# Side-chain replacements in a minibinder against a DUF4097 domain-containing protein

The target is a DUF4097 domain-containing protein from Streptomycetaceae.

Target sequence: MPTRTLTAQQSGPVRIDAQLLGAGGVVTVRTDRTRKEAEITIRTADETGDSADAVRDADLRWDSHGVLVAHVQGKGGSGGGGTFIAGNNYGVVQNVQNNYGSMVMVSGGDLNLGGDGFTFQGAGTANVIQGAAPIEIIAVVPEGSSVTARTQSADIIADGTFTAVSASTQSGDVRAPGQTERFAAGTQSGDIDAENSPNISVKTQSGDVRLGRTDIVEAKTMSGDITIRDFGGTARLNTMSGDVRVHATAGGDITAKTMSGDVTVSATEQAINDDLDVRANSMSGSVRLPQRRQPGTGPRRRRG

Starting binder sequence: GYRLKQIAKNRYLLFIESEKGSELNVDFYLDGDKLPLNFPYRADEFDFDDFDKIFDTAWEAIESGYKELRRLQQ

Folding the sequences together gives this model.
């Protein structure tokens, strides 16, 4: 198992800059209350081949500005653990990434990639190259550290207590099950889960957004649902084709819009009495809001 | 830039291409009171600012086209 490890040369919270491209796997950053110096490890199960080469060639360094860098570049395109290489009669090689972690080389002819497979047409040759093993980037850091992570198909996990998390991927999931002061995540087709962050900015084309507790949130999805379980403060929530669900536990301002889906806002009695203003709209769906009492019932309060 | 073209009495085609080469094609129409949407979005990599520009442009264009389609039904 090729493995590279680097320890930060200072005690205390660090910034992690993790990047896993051209291969599948996972980026995991975990806080540990007893950890004085951050440590990052890059590893794969393959002793030889593309993943082993990517681990060996990775940019693993500590910079003088307190950033622990781990940049892994695999040989695949979209990070699915394999590379699909196709050639034609003009000597042009085409790379096609698939979800099975296999690489297909095609020489002379045209490759058509369908939903669950591909077809080859022509007089050329097709070769299937077994996909490389997944690559892991694993960091154990002091509490209050920050993370920037970028992947293609690998998942991103920020487990623990962070100052800032910024995660982007194409088809991986992003999970922050602990607490972060600021959480930003973007994906093309993965899900985003954050348990607790007072400040959240999330964007996805085709994935669900599931948020626990938050105070300031901007969420945009083209085709996915947005759910917030414990809200009070300022929200701007937009989906084009999906549902928005918010449970308010304190007062604030909620703007929630969908074009083709439903908006549902529920609230505790305390939130309703604490200056809760909801602006909800659905262009071609339904809106359900909490039942309001008569104006002026009870004192208004802020969360906190 | 973007282009919004009425391709039938009750139907629009929206095309958006960003400076980074990301593309969104939306074919939308009214089916009674419903607005079925499908988003064939293509990007080489995810970029937060690029996504915002495409999202906000698409939102405004579809909302404008929807309002026109509703007006024409009346």
């Amino acid at each position: 198992m090729p493995t590279r490890t680097l320890t930060a040369q200072q005690s205390g919270p660090v910034r992690i800059d993790a990047q896993l491209l051209g291969a599948g796997g996972v980026v995991t950053v975990r806080t540990d209350r007893t950890r004085k110096e951050a440590e990052i490890t890059i590893r794969t199960a393959d002793e030889t081949g593309d993943s082993a080469d990517a681990v060996r060639d990775a940019d693993l360094r500590w910079d003088s500005h307190g950033v622990l860098v781990a940049h892994v570049q695999g040989k695949g395109g979209s990070g699915g653990g394999g590379t699909f290489i196709a050639g034609n009669n003009y000597g042009v090689v085409q790379n096609v990434q698939n979800n099975y972690g296999s690489m297909v080389m095609v020489s002379g002819g045209d490759l058509n990639l369908g939903g669950d497979g591909f077809t080859f047409q022509g007089a050329g040759t097709a070769n299937v190259i077994q996909g490389a093993a997944p690559i892991e980037i694993i960091a154990v850091v002091p509490e209050g550290s920050s993370v920037t992570a970028r992947t293609q198909s690998a998942d991103i996990i920020a487990d623990g207590t962070f100052t800032a998390v910024s995660a982007s991927t194409q088809s991986g999931d992003v999970r922050a099950p602990g607490q972060t002061e600021r959480f930003a995540a973007g994906t093309q087709s993965g899900d985003i889960d954050a348990e607790n962050s007072p400040n959240i900015s999330v964007k996805t084309q085709s994935g669900d957004v599931r948020l626990g507790r938050t105070d300031i949130v901007e969420a945009k999805t083209m085709s996915g649902d947005i759910t917030i379980r414990d809200f009070g403060g300022t929200a701007r929530l937009n989906t084009m084709s999906g549902d928005v669900r918010v449970h308010a536990t304190a007062g604030g301002d909620i703007t929630a819009k969908t074009m083709s889906g439903d908006v549902t806002v529920s609230a505790t009695e305390q939130a309703i009495n604490d200056d809760l203003d909801v602006r909800a709209n659905s262009m071609s769906g339904s809106v359900r809001l909490p039942q309001r009492r008569q104006p002026g019932t009870g004192p208004r309060r802020r969360r906190g | 830039g973007y282009r919004l073209k009425q391709i039938a009495k009750n139907r629009y085609l929206l095309f958006i291409e960003s400076e980074k080469g990301s593309e969104l094609n939306v074919d939308f129409y009214l089916d009674g009171d419903k607005l079925p949407l499908n988003f064939p979005y293509r990007a080489d990599e995810f970029d937060f600012d690029d996504f915002d520009k495409i999202f906000d442009t698409a939102w405004e264009a579809i909302e404008s086209g929807y309002k026109e389609l509703r007006r024409l039904q009346q």

All structures and binding outcomes here come from predictions of the interface, and none has been tested by experiment.

## The binder's helix and the loop before it

The mutant E45I/F51N/D56E ranks far lower than the starting design, which remains the parent. In the binder's helix, Phe51 lies against target Lys203, Thr204, Gln205 and Met222, whereas the smaller, polar Asn51 only grazes Lys203. Binder Glu56 keeps the charge of Asp56 but loses its salt bridge to target Lys220. In the binder's loop, Ile45 trades a salt bridge with target Arg150 for contact with target Gln188. Lost aromatic packing and lost charge pairing could both contribute.

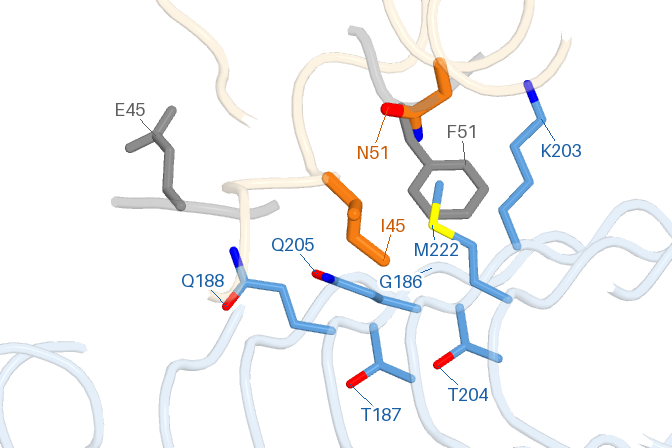
F51N and E45I, with old side chains in gray, new ones in orange, and target residues including Gln188, Lys203, Gln205 and Met222 in blue. Dashes in these pictures mark polar contacts in a single prediction; the description keeps to bonds found in a majority of the models.

With Y12M/D44P, predicted affinity increases, and this mutant becomes the parent. Binder position 12, on the second strand, has no stable target contact before or after. Binder Pro44 preserves the backbone hydrogen bond that Asp44 makes to target Gln170. Nearby, binder Ala43 gains a backbone hydrogen bond to the same glutamine, and binder Phe46 reaches target Ser168. Proline restricts the backbone and may help position the loop, although its effect cannot be separated from that of Y12M.

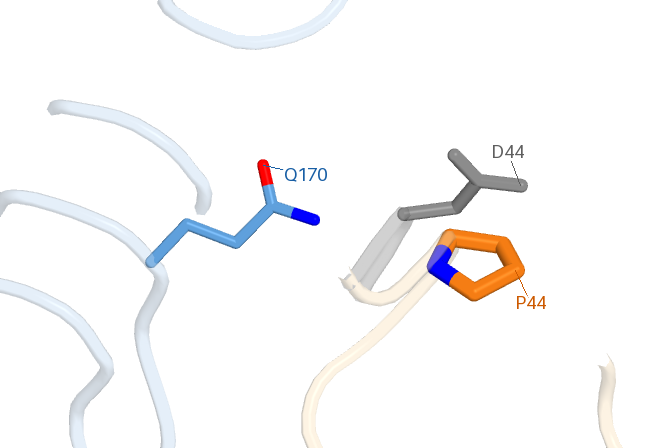
D44P beside target Gln170.

## The binder's fourth strand and the target's methionines

E17V/L37Q is computed to be strongly unfavorable and is not retained. In the parent, binder Glu17 has no lasting contact with the target, while Leu37, on the binder's fourth strand, rests against target Met259. The mutant cannot be placed reliably on the target, so its contacts are unknown. A polar amide may suit the methionine surface less well than leucine does, but an effect of Val17 on the binder's fold is also possible.

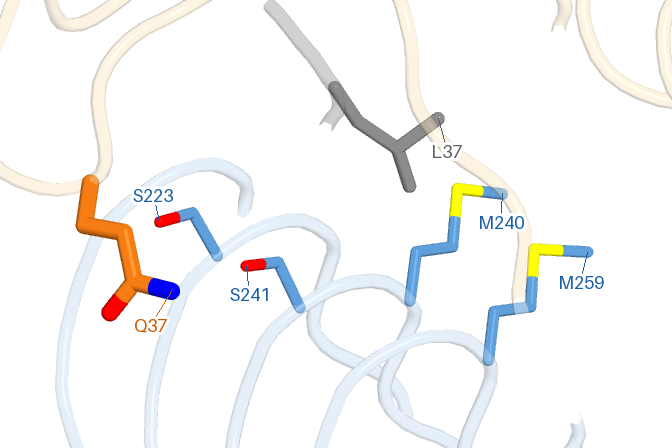
L37Q, with the mutant superimposed on the parent's pose, near target Ser223, Met240, Ser241 and Met259.

Predicted affinity increases greatly with P36F/P40D/D49E, which is carried forward as the new parent. None of these binder positions holds a steady target contact, with either the old or the new side chain. Elsewhere, binder Leu35 gains packing against target Met259 and a backbone hydrogen bond to target Ser284. The backbone hydrogen bonds from binder Phe39 to target Gln205 and from binder Ala43 to target Gln170 disappear, as does the contact of binder Phe46 with target Ser168.

These shifts do not readily explain so large a gain. Proline lacks a backbone NH and often fits poorly in a β-strand, so removing Pro36 and Pro40 may let the binder's fourth strand adopt a better shape. A contribution from D49E in the helix cannot be excluded.

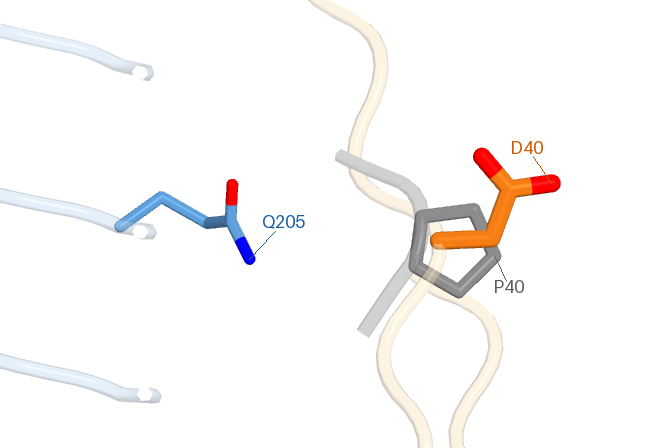
P40D and target Gln205.

K53E/I62V leaves predicted affinity essentially unchanged, and the parent is kept. Binder position 53 makes no persistent target contact with either charge. Binder Val62 retains the contact of Ile62 with target Met259 and also meets target Met240, as does binder Ala58. A slightly smaller branched hydrophobic residue thus appears to be tolerated at this point on the helix.

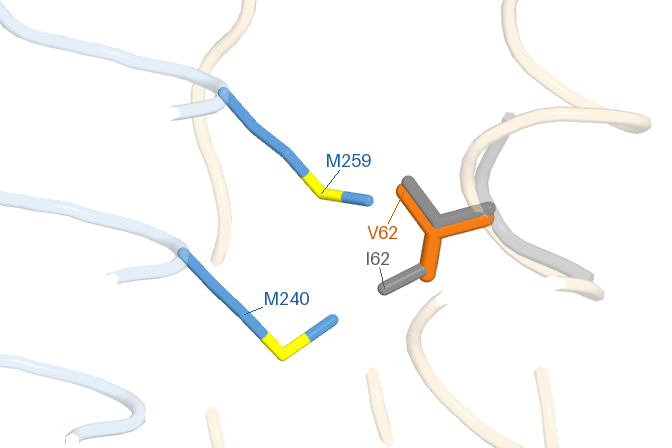
I62V next to target Met240 and Met259.

The mutant L37W/Y41K ranks far lower and is set aside. Where binder Leu37 touches target Met259, Trp37 also spreads over target Met240, Ser241 and Ser260 and forms a backbone hydrogen bond to target Asn89. Binder Lys41 keeps the contact of Tyr41 with target Gln205 but not with Gln188. Binder Phe39 shifts from target Met240 toward Gly87 and Gln205, while binder Leu35 loses target Met259 and binder Phe46 loses target Lys203. The bulky indole may gain its contacts at its neighbors' expense, and removal of the tyrosine ring may add to the cost.

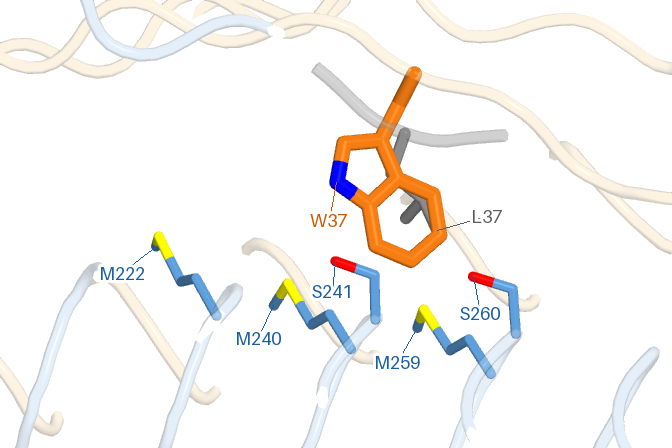
L37W among target Met222, Met240, Ser241, Met259 and Ser260.

## The helix face and the adjoining loop

Predicted affinity decreases with P44L/F55W, so the parent stands. Binder Leu44 maintains the backbone hydrogen bond to target Gln170. Binder Trp55, like Phe55, covers target Lys220, Met222, Asn238 and Met240, and it exchanges packing against target Thr221 for a hydrogen bond to that residue's backbone. One helical turn away, however, binder Trp59 loses contact with target Asn238 and Thr239. The larger ring may crowd this neighbor, though the loop replacement could also matter.

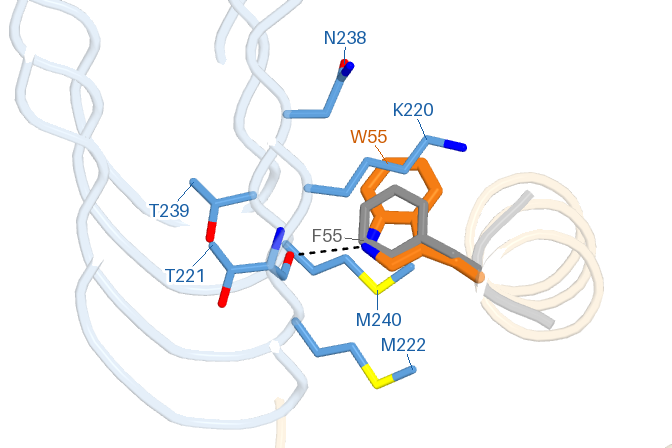
F55W with target Lys220, Thr221, Met222, Asn238, Thr239 and Met240.

P44D/E45D ranks about level with the parent and is not adopted. The backbone hydrogen bond from binder position 44 to target Gln170 again survives, as suits an interaction made by the main chain. Binder Glu45 only brushes target Gln170 and Gln188, whereas Asp45 forms a salt bridge with target Arg150. Either the bridge offsets the loss of proline, or neither matters much in this parent.

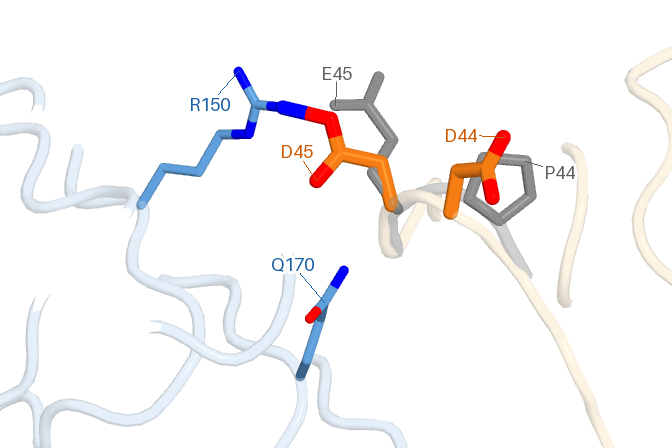
P44D and E45D near target Arg150 and Gln170.

F48L/D52E/A58M is computed to be highly unfavorable and is discarded. Binder Phe48 spans target Ser168, Ala184, Ala185, Gly186 and Lys203, but Leu48 reaches only Gly186. These mostly small residues probably offer a shallow surface that a flat ring covers well. Binder Glu52 reproduces the salt bridges of Asp52 to target Lys203 and Lys220. Binder Met58 extends onto target Met222 and Met240, where Ala58 hardly reaches Met240, yet binder Leu24 and Phe39 lose their respective contacts with those methionines. The hydrogen bond from binder Pro44 to target Gln170 also goes. Both the missing ring and crowding by the new methionine are plausible causes.

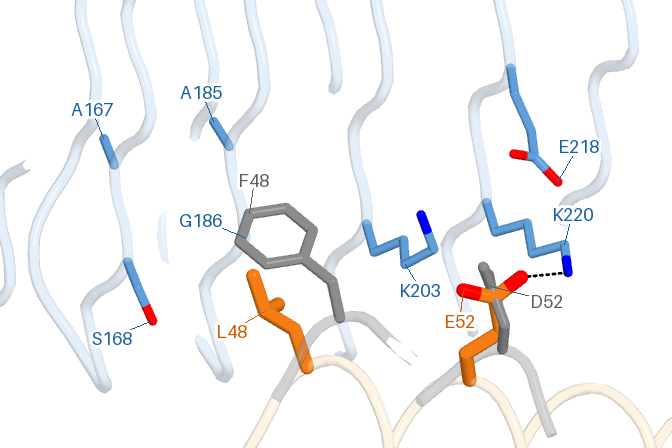
F48L and D52E with target residues including Ser168, Ala185, Gly186, Lys203, Glu218 and Lys220.

## Around target Met259, Met283 and the lysines

L37F/I62H ranks lower than the parent, which is retained. Binder Phe37 adds target Ser241 and Ser260 to the Met259 contact made by Leu37, and binder His62 touches target Met259 as Ile62 does. Contact with target Ser168 passes from binder Phe48 to Phe46. The contacts alone do not account for the decline. Polar histidine may be a poorer partner for methionine, or the rigid phenyl ring may fit less comfortably than leucine.

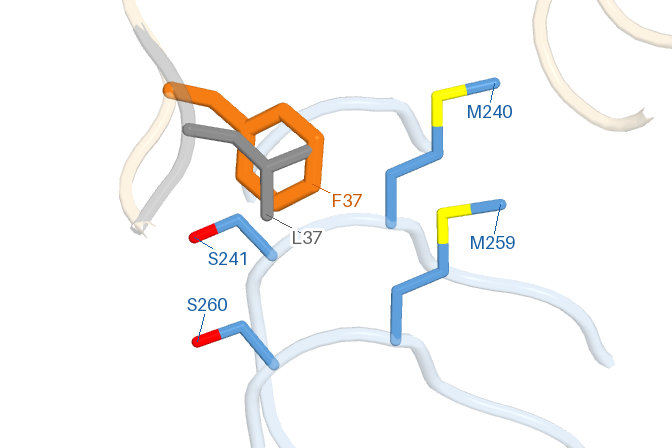
L37F beside target Met240, Ser241, Met259 and Ser260.

With D52E/Y66R, predicted affinity decreases sharply, and neither replacement is kept. Binder Glu52, like Asp52, pairs with target Lys203 and Lys220 while lying near the like charge of target Glu218. Binder Arg66 preserves both the packing of Tyr66 against target Met283 and its hydrogen bond to that residue's backbone. Binder Leu35 loses target Met259, and binder Trp59 loses target Thr239, modest changes for so large a drop. The longer acid may form its salt bridges with poorer geometry, or flexible, charged arginine may cover methionine less well than an aromatic ring.

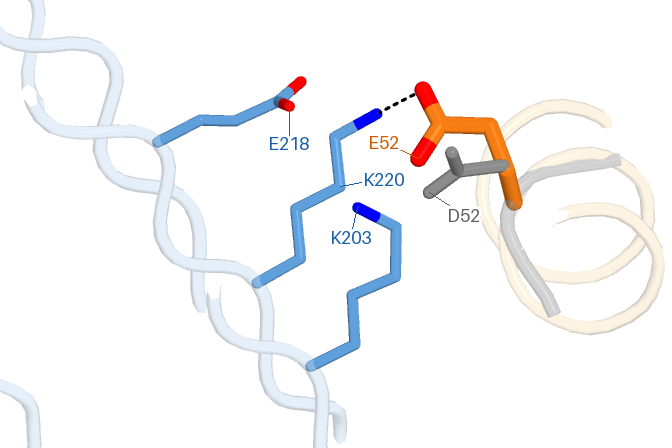
D52E with target Lys203, Glu218 and Lys220.

## The binder's aromatic row

The mutant F51K/W59T ranks far lower, leaving the parent in place. Binder Lys51 gives up the packing of Phe51 and only skims target Gln188 and Gln205. It also brings a positive charge to a site beside target Lys203. Binder Trp59 lies across the target stretches Asn238 to Met240 and Lys257 to Met259, of which Thr59 retains only Met259. Binder Pro44, Phe46 and Phe48 each lose a contact as well, although Phe46 gains target Ser168. The loss of broad nonpolar coverage is the likely cause, with the share of each replacement unresolved.

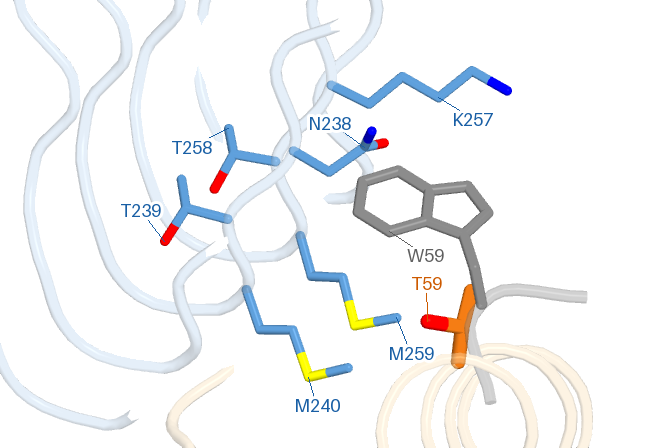
W59T over target Asn238, Thr239, Met240, Lys257, Thr258 and Met259.

A43L/F46M is computed to be unfavorable and is not carried forward. Binder Leu43 keeps the backbone hydrogen bond of Ala43 to target Gln188 and adds packing there, while binder Tyr41 loses its contact with that glutamine. Binder Met46 stays on target Gly186 and Thr187 but touches Ser168 in place of Lys203. A flexible chain may cover this patch less effectively than the phenyl ring, and the new leucine contact may merely substitute for the tyrosine's.

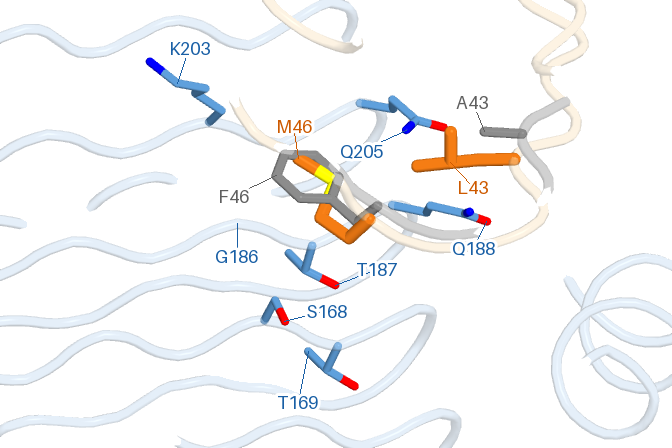
A43L and F46M with target residues including Ser168, Gly186, Thr187, Gln188 and Lys203.

Predicted affinity decreases steeply for F55E/W59G, and the parent is unchanged. Binder Glu55 still touches target Lys220 and Met222, but it lacks the contacts of Phe55 with target Thr221, Asn238 and Met240 and forms no salt bridge in return. Binder Gly59, with no side chain to stand in for the indole, scarcely meets target Met240 and Met259. Contacts also rearrange in the binder's fourth strand and loop. Stripping both rings probably removes much of the interface's hydrophobic center, and glycine may also destabilize the helix.

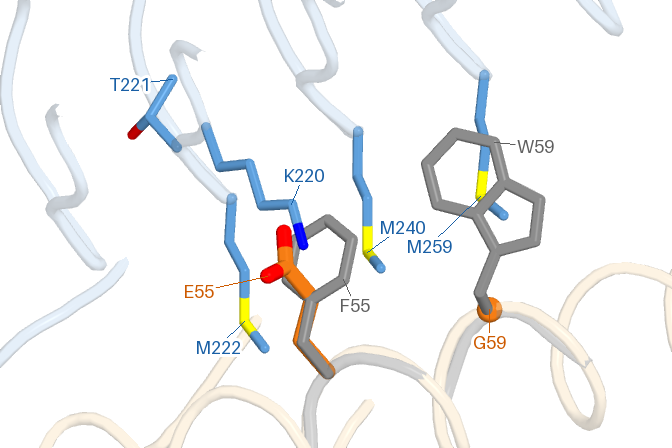
F55E and W59G, with the parent superimposed on the mutant's pose, near target Lys220, Thr221, Met222, Met240 and Met259.

L37V/F48Y is computed to be very unfavorable and is dropped, conservative though both replacements are. The shorter binder Val37 no longer reaches target Met259 and makes only glancing contact with target Ser260. Binder Tyr48 holds target Ala185 and Lys203 but loses the contacts of Phe48 with target Ser168, Ala184 and Gly186. The added hydroxyl may keep the ring from settling on this patch, and valine may simply be too short. Either could dominate.

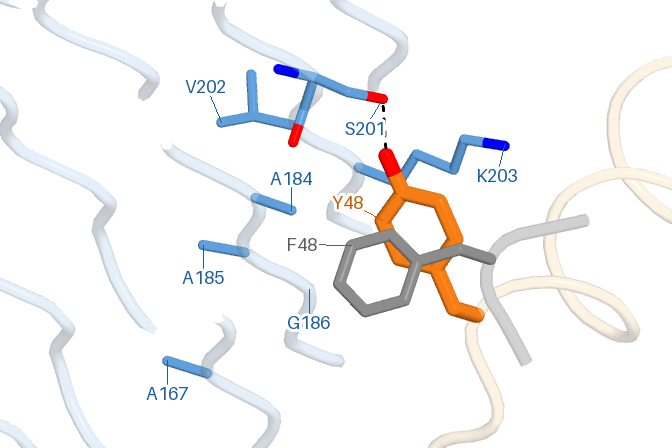
F48Y with target residues including Ala167, Ala184, Ala185, Gly186 and Lys203.

F46L/Y66W ranks lower and does not replace the parent. Binder Leu46 keeps target Thr187 but moves from Gly186 and Lys203 toward Ser168, Thr169 and Gln188. Alongside it, binder Pro44 loses its hydrogen bond to target Gln170, and binder Phe48 loses target Ser168. Binder Trp66 still rests against target Met283 but lacks the hydrogen bond that Tyr66 makes to its backbone. The decline may reflect the shifted loop contacts, the missing bond to the methionine, or both.

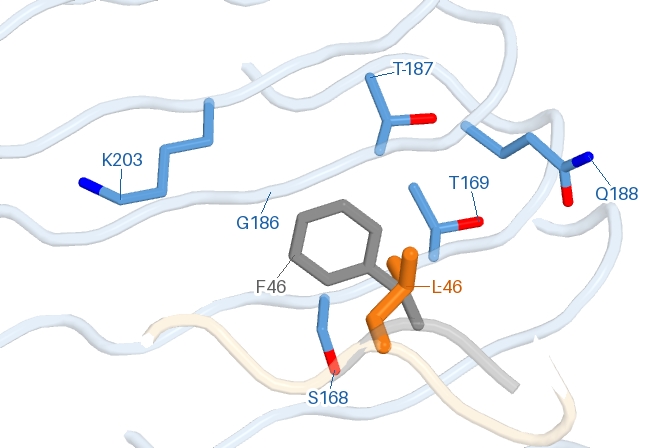
F46L among target Ser168, Thr169, Gly186, Thr187, Gln188 and Lys203.

## The whole interface

The best design is Y12M/P36F/P40D/D44P/D49E. It ranks far higher than the starting design, and its interface is predicted with confidence.

Final binder sequence: GYRLKQIAKNRMLLFIESEKGSELNVDFYLDGDKLFLNFDYRAPEFDFEDFDKIFDTAWEAIESGYKELRRLQQ

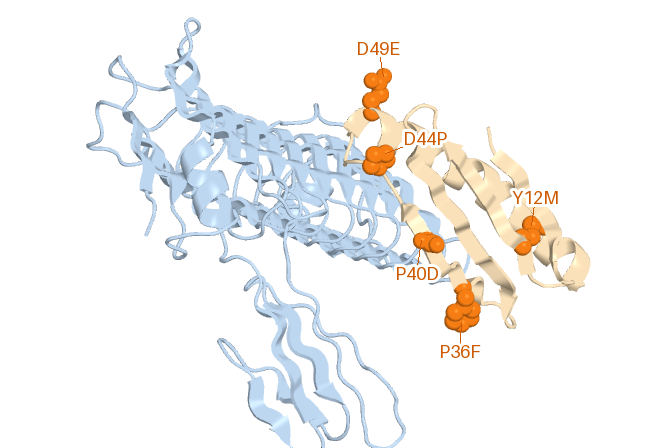
The final complex, with the target in pale blue, the binder in pale orange, and side chains that differ from the start as orange spheres.

The predictions favor a row of binder aromatic residues laid across the target's strands. Phe46 and Phe48 cover the small residues around target Gly186, Phe51 and Phe55 meet target Met222 and the nearby lysines, and Trp59 spans target Met240 and Met259. Binder Tyr66 supplies both packing and a hydrogen bond at target Met283. Around target Met259, the preferred binder side chains are medium-sized and aliphatic: leucine at 37, and isoleucine or valine at 62. Short acids at binder positions 52 and 56 complement target Lys203 and Lys220, while binder Leu35, Ala43 and Pro44 add backbone hydrogen bonds.

Every mutant combines replacements, so these preferences for single positions are inferences. The predictions weigh against replacing the binder's rings with small, polar or aliphatic residues, enlarging them, changing the size or polarity of Leu37, or lengthening Asp52 and Asp56. The computed gains come from mutants that leave these side chains intact and alter supporting positions, with prolines removed from the fourth strand and one placed in the loop.